# Designing an antibody against a Chloroflexota FHA domain

The target is an FHA domain-containing protein from Chloroflexota, possibly just one domain of the full protein.

Target sequence: MAHMEEISPMPLNHKPAHLVVLASGQSIPLDAPPMTVGRRDDTQIVPYPDINFNDRSVGRRHAIIDKQEGYTIEDLNTPNGTRLNSVLLTPKQKYPLHDGDILKFGAVQVRFEHEL

The binder is an antibody Fv, starting from these sequences: VH: EVQLQQSGAELVKPGASVKLSCKASGYTSTIYLIHWVKQRPGRGLEWIGRILLHRDYTKYNLKFKSKATLTVDKPSSTAYMQLSSLTSEDSAVYYCAREDYSYPLQLDYWGQGTTLTVSS VL: QAVVTQESALTTSPGETVTLTCRSSTGAVTIDNYPNWVQEKPRHLFTGLIGGTFSRVPGVPARFSGSLIGNKAALTITGAQTEDEAIYFCALLLESALVFGGGTKLTVL

Predicted structure:
Amino acid sequence: MAHMEEISPMPLNHKPAHLVVLASGQSIPLDAPPMTVGRRDDTQIVPYPDINFNDRSVGRRHAIIDKQEGYTIEDLNTPNGTRLNSVLLTPKQKYPLHDGDILKFGAVQVRFEHEL
Amino acid sequence: EVQLQQSGAELVKPGASVKLSCKASGYTSTIYLIHWVKQRPGRGLEWIGRILLHRDYTKYNLKFKSKATLTVDKPSSTAYMQLSSLTSEDSAVYYCAREDYSYPLQLDYWGQGTTLTVSS
Amino acid sequence: QAVVTQESALTTSPGETVTLTCRSSTGAVTIDNYPNWVQEKPRHLFTGLIGGTFSRVPGVPARFSGSLIGNKAALTITGAQTEDEAIYFCALLLESALVFGGGTKLTVL
């Protein structure tokens, strides 16, 4: 009796999600959470962000995208804030992300994508 | 309780190197930096540099760039500072201090300090 | 060479309000200098108080507050207590380095 090799189902959270920058179509994998989002600034002691947006509306330490059972976004109390589906996030609170969500970091818009 | 535990006092000769440690324990955030600070009597506090532990990113005060090397061991949550080519000017108490990434430049917890004496 | 200047010593009494200041040689202190305050008690006991100009470290008593007054950063202790007798350092981000002041010794009599 031949055993069919059982293909283990991939859990929904094994494949990394991506951010897609709406203006350019650039795809940014979320492959090493927790990941920092911000603007690089070589003139200060601020660490480089994991996800860099070269836009002055983006704070040097803008947000954190993390993954526990699912992906979350947290604004780090920035001047221009973070929007999730047009709603301004309360700073320092974690919000769940779902496939198709639109994030806005200052003026920079991205789509969160996490498909099977 | 969050604590930063530093390695014990060192007595070393000029020209040697030393490696000081700073271990974080208790409830800590997942993203933080360790800063290193030098204190000599009558000379106040001098910032040496800092390291971002989850990515091993460093930044140094230019004064210390050739003197100090900052490293991290992520599994043990331990930051290290190596001081090279020691002279009597390196005799000081050295502190580590924590910055939670979410609270920029808020040095919330400090280690107890490590006394380094460089003497012939 | 950027220098951060603090009062060398101040004396106050229990219940009084005292303000410590922190000045930069490079110009007016702003929120972009990230003023922060640390307390040193005997036996090299350092405790963070304030960072980012205004933000109190969790667990620090509410009598400690940070501000900008004129061209300086300030630490105000409203209703000083005898255990507040300590050395207080400020630090400012200047020219890509964190620069500490010389410290203010606060005596509470």

The site spans a target loop from D42 to D50, further loop residues A32, P34, R60, R61, L76 and K92, and strand residues M35, T36 and I64. Target residues carry no prefix, while H: and L: mark the antibody's heavy and light chains, each numbered sequentially.

All structures and outcomes here are computed from models of the complex, not measured. Each variant is compared with the parent, the best design so far.

## H:I31V + H:Y103T + H:L105G

H:I31 rests against P34 and I64, H:Y103 grazes K92, and H:L105 contacts I45. What happens when all three shrink?

Result: The variant ranks about level, and the parent stays. H:V31 keeps both contacts and H:T103 hydrogen-bonds to K92, but H:G105 loses I45 and two hydrogen bonds elsewhere disappear. Gains and losses may cancel.

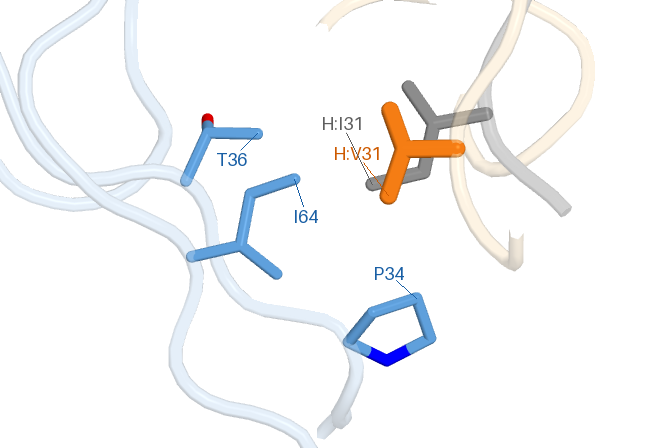
H:I31V beside target P34, T36 and I64, with the old side chain gray, the new one orange and the target blue. Dashes in these pictures mark polar contacts in a single prediction; the text counts only contacts that most of the models share.

## H:Y101F + L:S96T

H:Y101 in CDR-H3 lies against T36, R61 and L76, its backbone hydrogen-bonding to R61. L:S96 bonds to the T43 backbone. How do two conservative mutations fare?

Result: They rank lower. H:F101 preserves the tyrosine's contacts, while L:T96 loses its hydrogen bond. Either that bond or the tyrosine hydroxyl could matter.

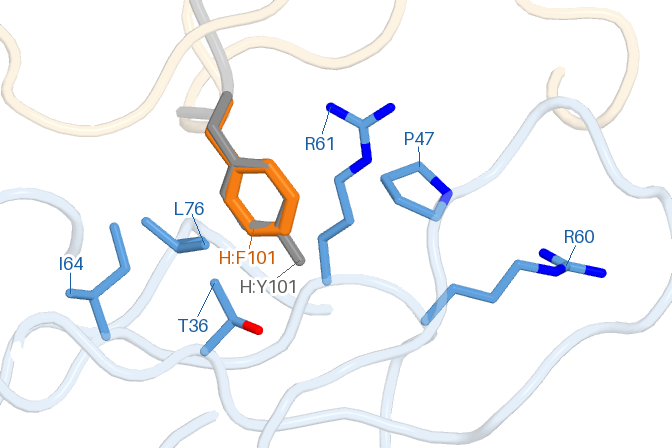
H:Y101F among target T36, R61 and L76.

## H:L52Y + H:Y101F + H:P104F

H:L52 touches P47, H:P104 touches R61, and H:Y101 meets T36, R61 and L76. What do new aromatic side chains do here?

Result: The variant ranks far worse, and the model cannot place it reliably. Bulk at H:52 or H:104 may crowd the interface, but there are no dependable contacts to check.

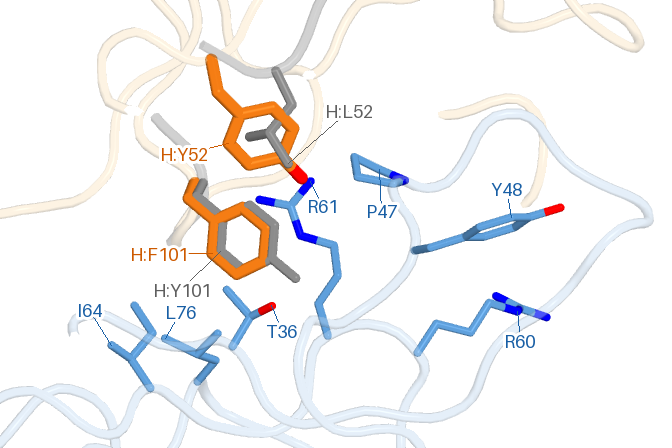
H:Y101F and H:L52Y near target P47, Y48 and R61.

## L:L93E + L:A97Q

In CDR-L3, L:L93 sits against I45 and L:A97 only brushes it. How do polar residues fare beside this hydrophobic side chain?

Result: Predicted affinity is much higher, and this variant becomes the parent. L:E93 keeps the I45 contact, adds Q44 and hydrogen-bonds to the I45 backbone, while L:Q97 remains marginal. A compact carboxylate probably suits the loop's backbone, to which leucine's side chain cannot bond, although the mutations are not tested separately.

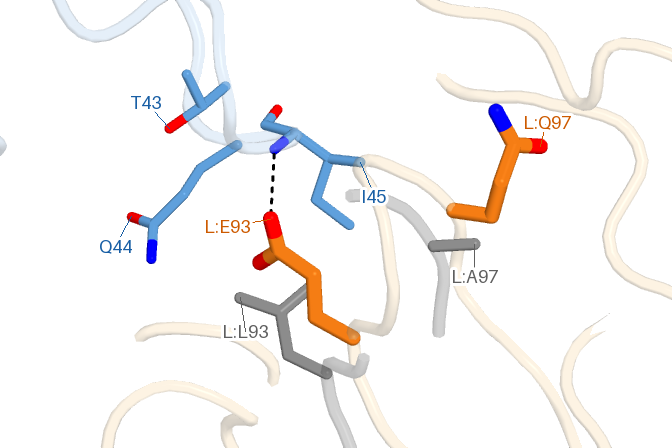
L:L93E and L:A97Q beside target T43, Q44 and I45.

## H:S102T + L:E93L + L:E95D

H:S102 contacts K92 and bonds to it through its own backbone. L:E93 holds Q44 and I45, and L:E95 has no lasting contact. What does this combination do?

Result: It ranks far lower. H:T102 keeps its bond and adds L76, and L:D95 stays out of contact. L:L93 gives up Q44 and the I45 backbone bond, the likeliest cause.

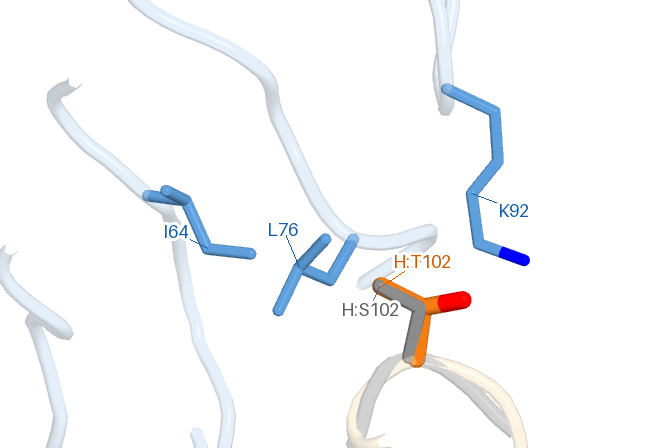
H:S102T near target I64, L76 and K92.

## H:S102T + H:P104G

H:S102 meets K92, and the rigid H:P104 leans on R61. How does CDR-H3 respond to threonine and glycine?

Result: The ranking barely moves, so the parent is kept. H:T102 touches L76 and retains the K92 bond, while H:G104 only skims R61. Both look tolerable, which strengthens the case against L:E93L in the previous variant.

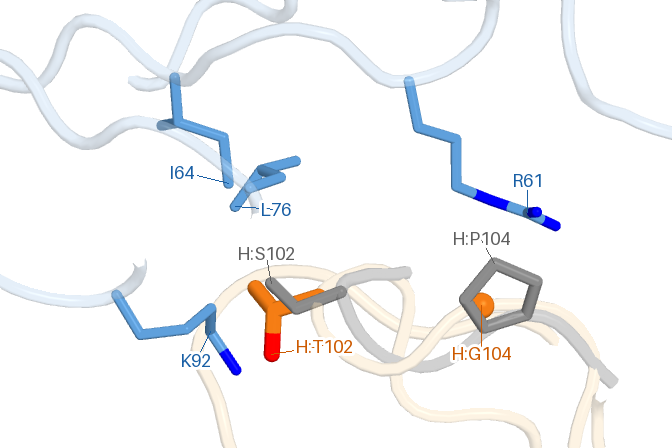
H:S102T and H:P104G near target R61, L76 and K92.

## H:Y57E + H:Y101F

H:Y57 rests on Y48, and H:Y101 in this parent touches P47 as well as T36, R61 and L76. What follows from replacing both tyrosines?

Result: The pair is predicted to impair binding. H:E57 contacts P47 and Y48 and bonds to the Y48 backbone, H:F101 keeps its contacts, and H:R55 trades a backbone bond from A32 to Y48. The contacts do not explain the decline.

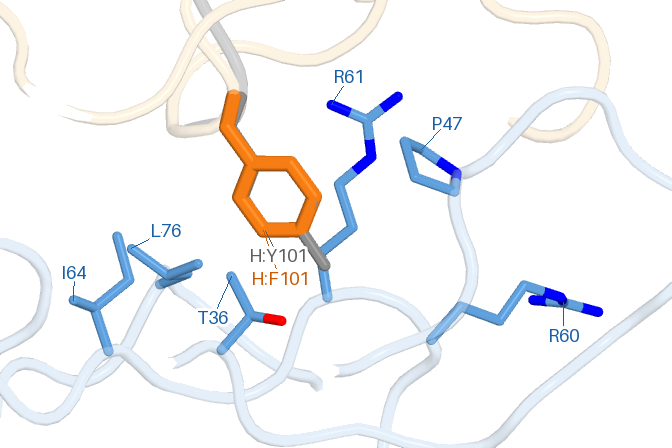
H:Y101F among target T36, P47, R61 and L76.

## H:L52I + H:R55L

In CDR-H2, H:L52 contacts P47, while H:R55 forms a salt bridge with D50 and bonds to the A32 backbone. How does an all-hydrophobic pair compare?

Result: Predicted affinity is much lower. H:I52 still meets P47, but H:L55 scarcely reaches D50. Leucine has neither arginine's charge nor its hydrogen-bond donors, which probably accounts for the drop.

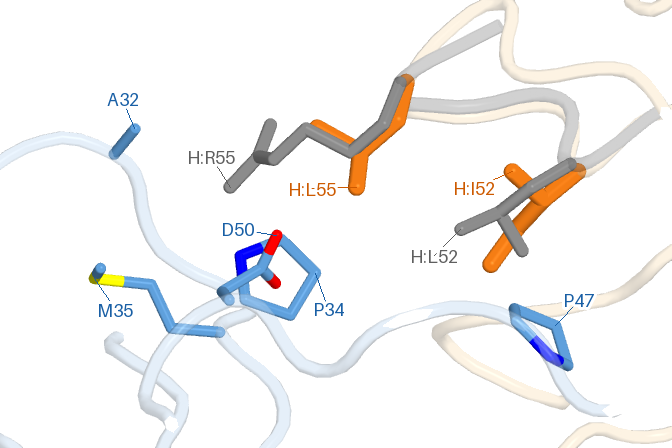
H:R55L and H:L52I near target A32, P47 and D50.

## H:R50K + L:Y34I + L:E93K

H:R50 touches P47 and, like L:E93, bonds to the I45 backbone. L:Y34 grazes Q44 and R60. What happens with two lysines and an isoleucine?

Result: This variant ranks far worse, with no trustworthy binding geometry. Changing both partners of the I45 backbone, and reversing the charge of one, plausibly loosens the hold on that loop.

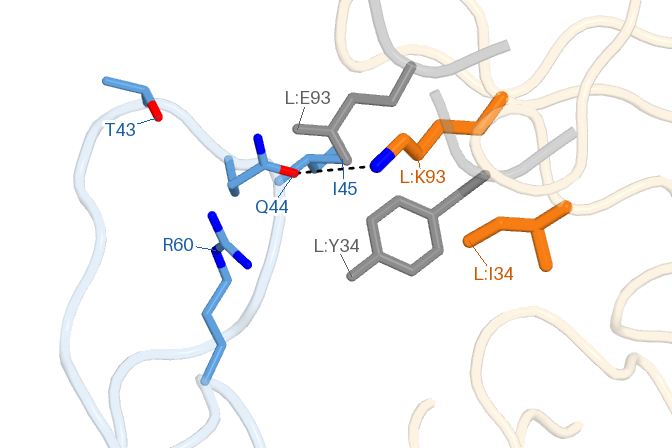
L:E93K and L:Y34I near target Q44, I45 and R60.

## H:L105F + L:E93L + L:Q97A

H:L105 and L:E93 both contact I45, and L:Q97 brushes it. How does the original light chain fare with a phenylalanine in CDR-H3?

Result: The ranking is far lower. H:F105 and L:L93 both touch I45, and L:A97 is marginal, but the bond and Q44 contact from L:93 are gone. Hydrophobic contact apparently cannot replace them, and the ring may carry its own cost.

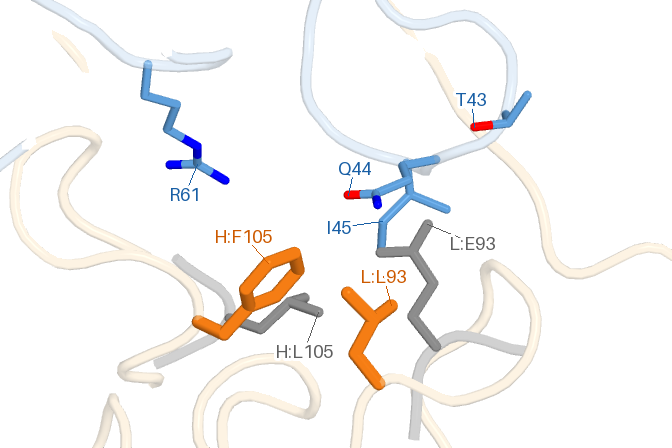
L:E93L and H:L105F near target Q44, I45 and R61.

## H:I31R + H:R55I

H:I31 lies on P34 and I64, and H:R55 engages A32 and D50. What if they swap side chains?

Result: The swap ranks far worse and yields no reliable pose. It puts a charge against a hydrophobic patch and removes a partner for D50; either could be responsible.

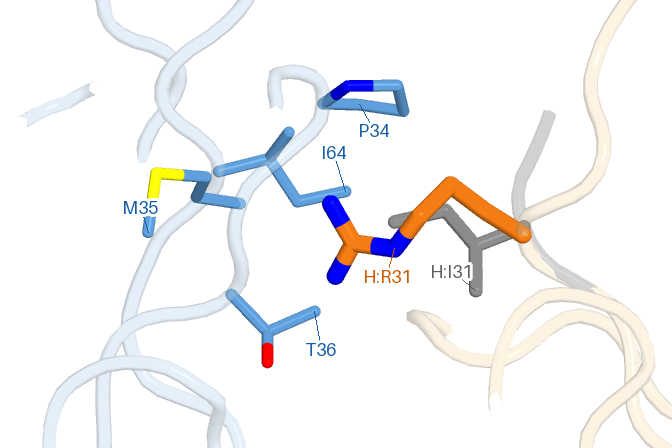
H:I31R near target P34 and I64, with the variant overlaid on the parent's pose.

## L:T30R + L:N33H + L:S96T

L:T30 and L:N33 in CDR-L1 make no persistent contact, while L:S96 bonds to the T43 backbone. What do these mutations change?

Result: Predicted affinity is essentially unchanged, and the parent stays. L:R30 and L:H33 remain off the target, and L:T96 touches T43 without the bond. That bond seems dispensable here, shifting suspicion for the earlier H:Y101F + L:S96T decline toward H:Y101F.

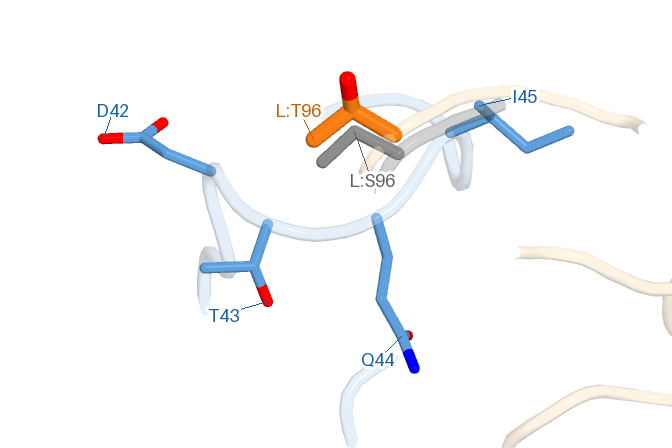
L:S96T beside target D42, T43, Q44 and I45.

## H:E99L + H:Y103A + H:L105F

H:E99 forms a salt bridge with R61, H:Y103 grazes K92, and H:L105 contacts I45. How does a less polar CDR-H3 fare?

Result: It is predicted to impair binding severely. H:L99 loses the target, H:A103 stays marginal, and H:F105 shifts from I45 to R61, displacing or accompanying the loss of the H:P104 contact there. The broken salt bridge is a likely cause, though the phenylalanine may contribute.

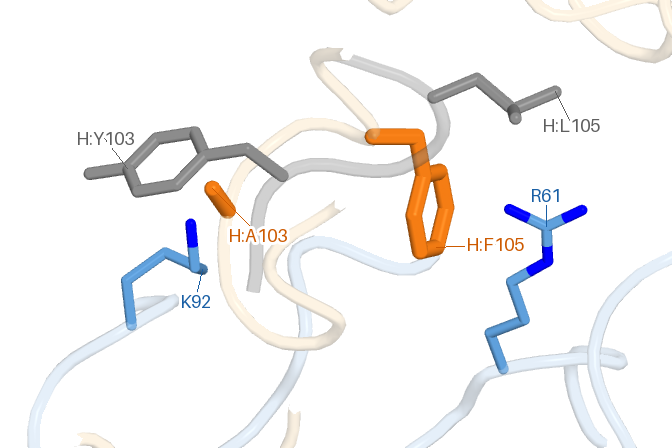
H:L105F and H:Y103A near target R61 and K92, with the parent overlaid on the variant's pose.

## H:S29T + H:Y101F + H:Y103L

H:S29 skims P34, D66 and Q68, and H:Y103 skims K92. H:Y101 contacts T36, P47, R61 and L76. Where does this trio rank?

Result: It ranks lower. H:T29 leaves the target, H:L103 stays marginal, and H:S102 loses its K92 bond. H:F101 again keeps its contacts, yet every variant carrying it has declined. The hydroxyl may matter, though the contacts do not show why and H:Y101F never appears alone.

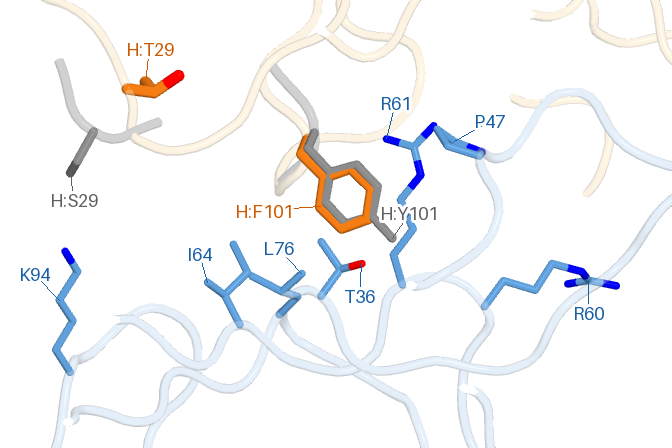
H:Y101F and H:S29T, with target T36, P47, R61 and L76.

## H:Y103W + L:E93D

H:Y103 hardly meets K92, while L:E93 contacts Q44 and bonds to the I45 backbone. What do a larger ring and a shorter acid do?

Result: The variant ranks on a par with the parent, which is retained. H:W103 remains peripheral, L:D93 reproduces glutamate's contacts, and nearby light-chain residues gain bonds to D42, T43 and Q44. The carboxylate appears to matter more than its exact reach.

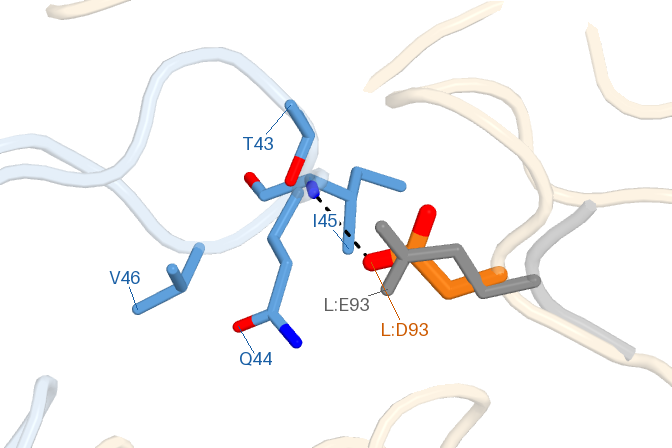
L:E93D beside target T43, Q44, I45 and V46.

## H:D56G + H:Y103R + H:P104G

H:D56 has no stable contact, H:Y103 grazes K92, and H:P104 rests on R61. What comes of two glycines and an arginine?

Result: The variant ranks higher and becomes the parent. H:G56 makes no contact, and H:R103 and H:G104 only brush K92 and R61. Meanwhile H:H54, H:Y57 and H:S102 lose interactions with D50, Y48 and K92, respectively, so contacts do not explain the gain. Glycine might ease loop strain, but H:P104G brought no gain when paired with H:S102T, and no single mutation can be credited.

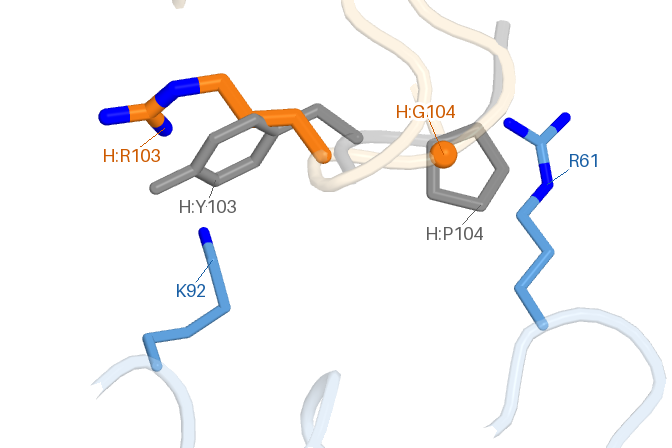
H:P104G and H:Y103R near target R61 and K92.

## L:Y34F + L:E93Y

L:Y34 lightly touches Q44 and R60, and L:E93 contacts Q44 and bonds to the I45 backbone. How does this aromatic pair compare?

Result: Predicted affinity falls sharply. L:F34 grazes only Q44. L:Y93 contacts Q44 and I45 and bonds to the T43 and I45 backbones, while L:S96 loses its T43 bond. Hydrogen bonding alone therefore seems insufficient: small size or negative charge may matter at L:93, although L:Y34F could share the blame.

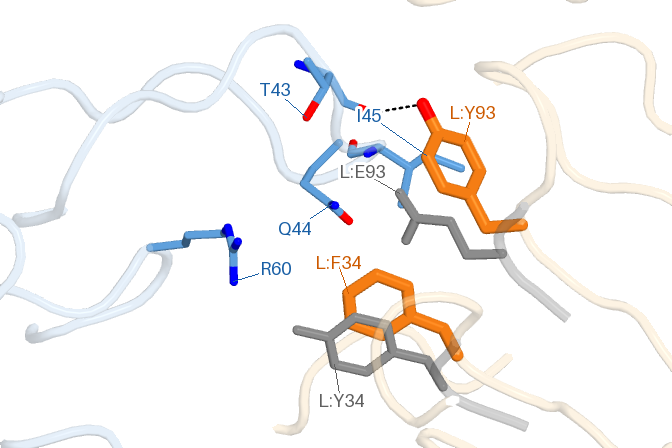
L:E93Y and L:Y34F near target T43, Q44, I45 and R60.

## The best design and what the target wants

The best design carries H:D56G + H:Y103R + H:P104G + L:L93E + L:A97Q. It ranks far better than the start, with a confidently predicted interface.

Final sequences: VH: EVQLQQSGAELVKPGASVKLSCKASGYTSTIYLIHWVKQRPGRGLEWIGRILLHRGYTKYNLKFKSKATLTVDKPSSTAYMQLSSLTSEDSAVYYCAREDYSRGLQLDYWGQGTTLTVSS VL: QAVVTQESALTTSPGETVTLTCRSSTGAVTIDNYPNWVQEKPRHLFTGLIGGTFSRVPGVPARFSGSLIGNKAALTITGAQTEDEAIYFCALELESQLVFGGGTKLTVL

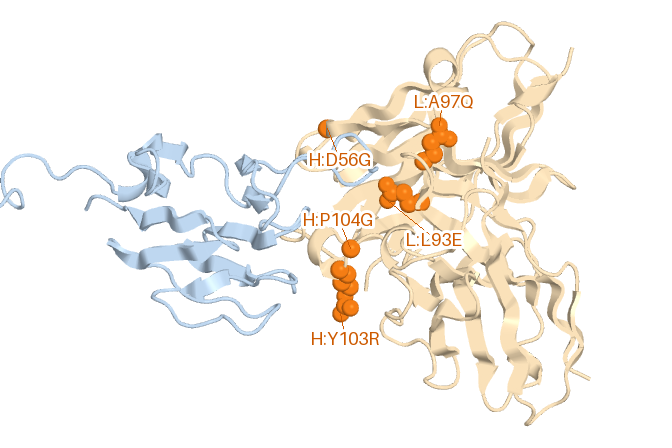
The final complex, with the target pale blue, the binder pale orange and side chains that differ from the start as orange spheres.

The predictions favor holding the I45 loop by both its side chains and its backbone. H:W47, H:K59 and H:L105 surround I45, H:L33 and H:L52 cover P47, and H:R50 and L:E93 bond to the I45 backbone. The best-supported preference is for an acid at L:93, either glutamate or aspartate.

They also favor complementary charges, with arginine at H:55 for D50 and glutamate at H:99 for R61. An aliphatic H:31, isoleucine or valine, suits P34 and I64, and tyrosine is preferred at H:101, against T36, P47, R61 and L76. H:103 accepts varied side chains, and H:104 accepts glycine.

The changes to avoid, each seen only alongside other mutations, are leucine, lysine or tyrosine at L:93, hydrophobic replacements for either salt-bridging residue, phenylalanine at H:101, and added aromatic bulk at H:52, H:104 or H:105.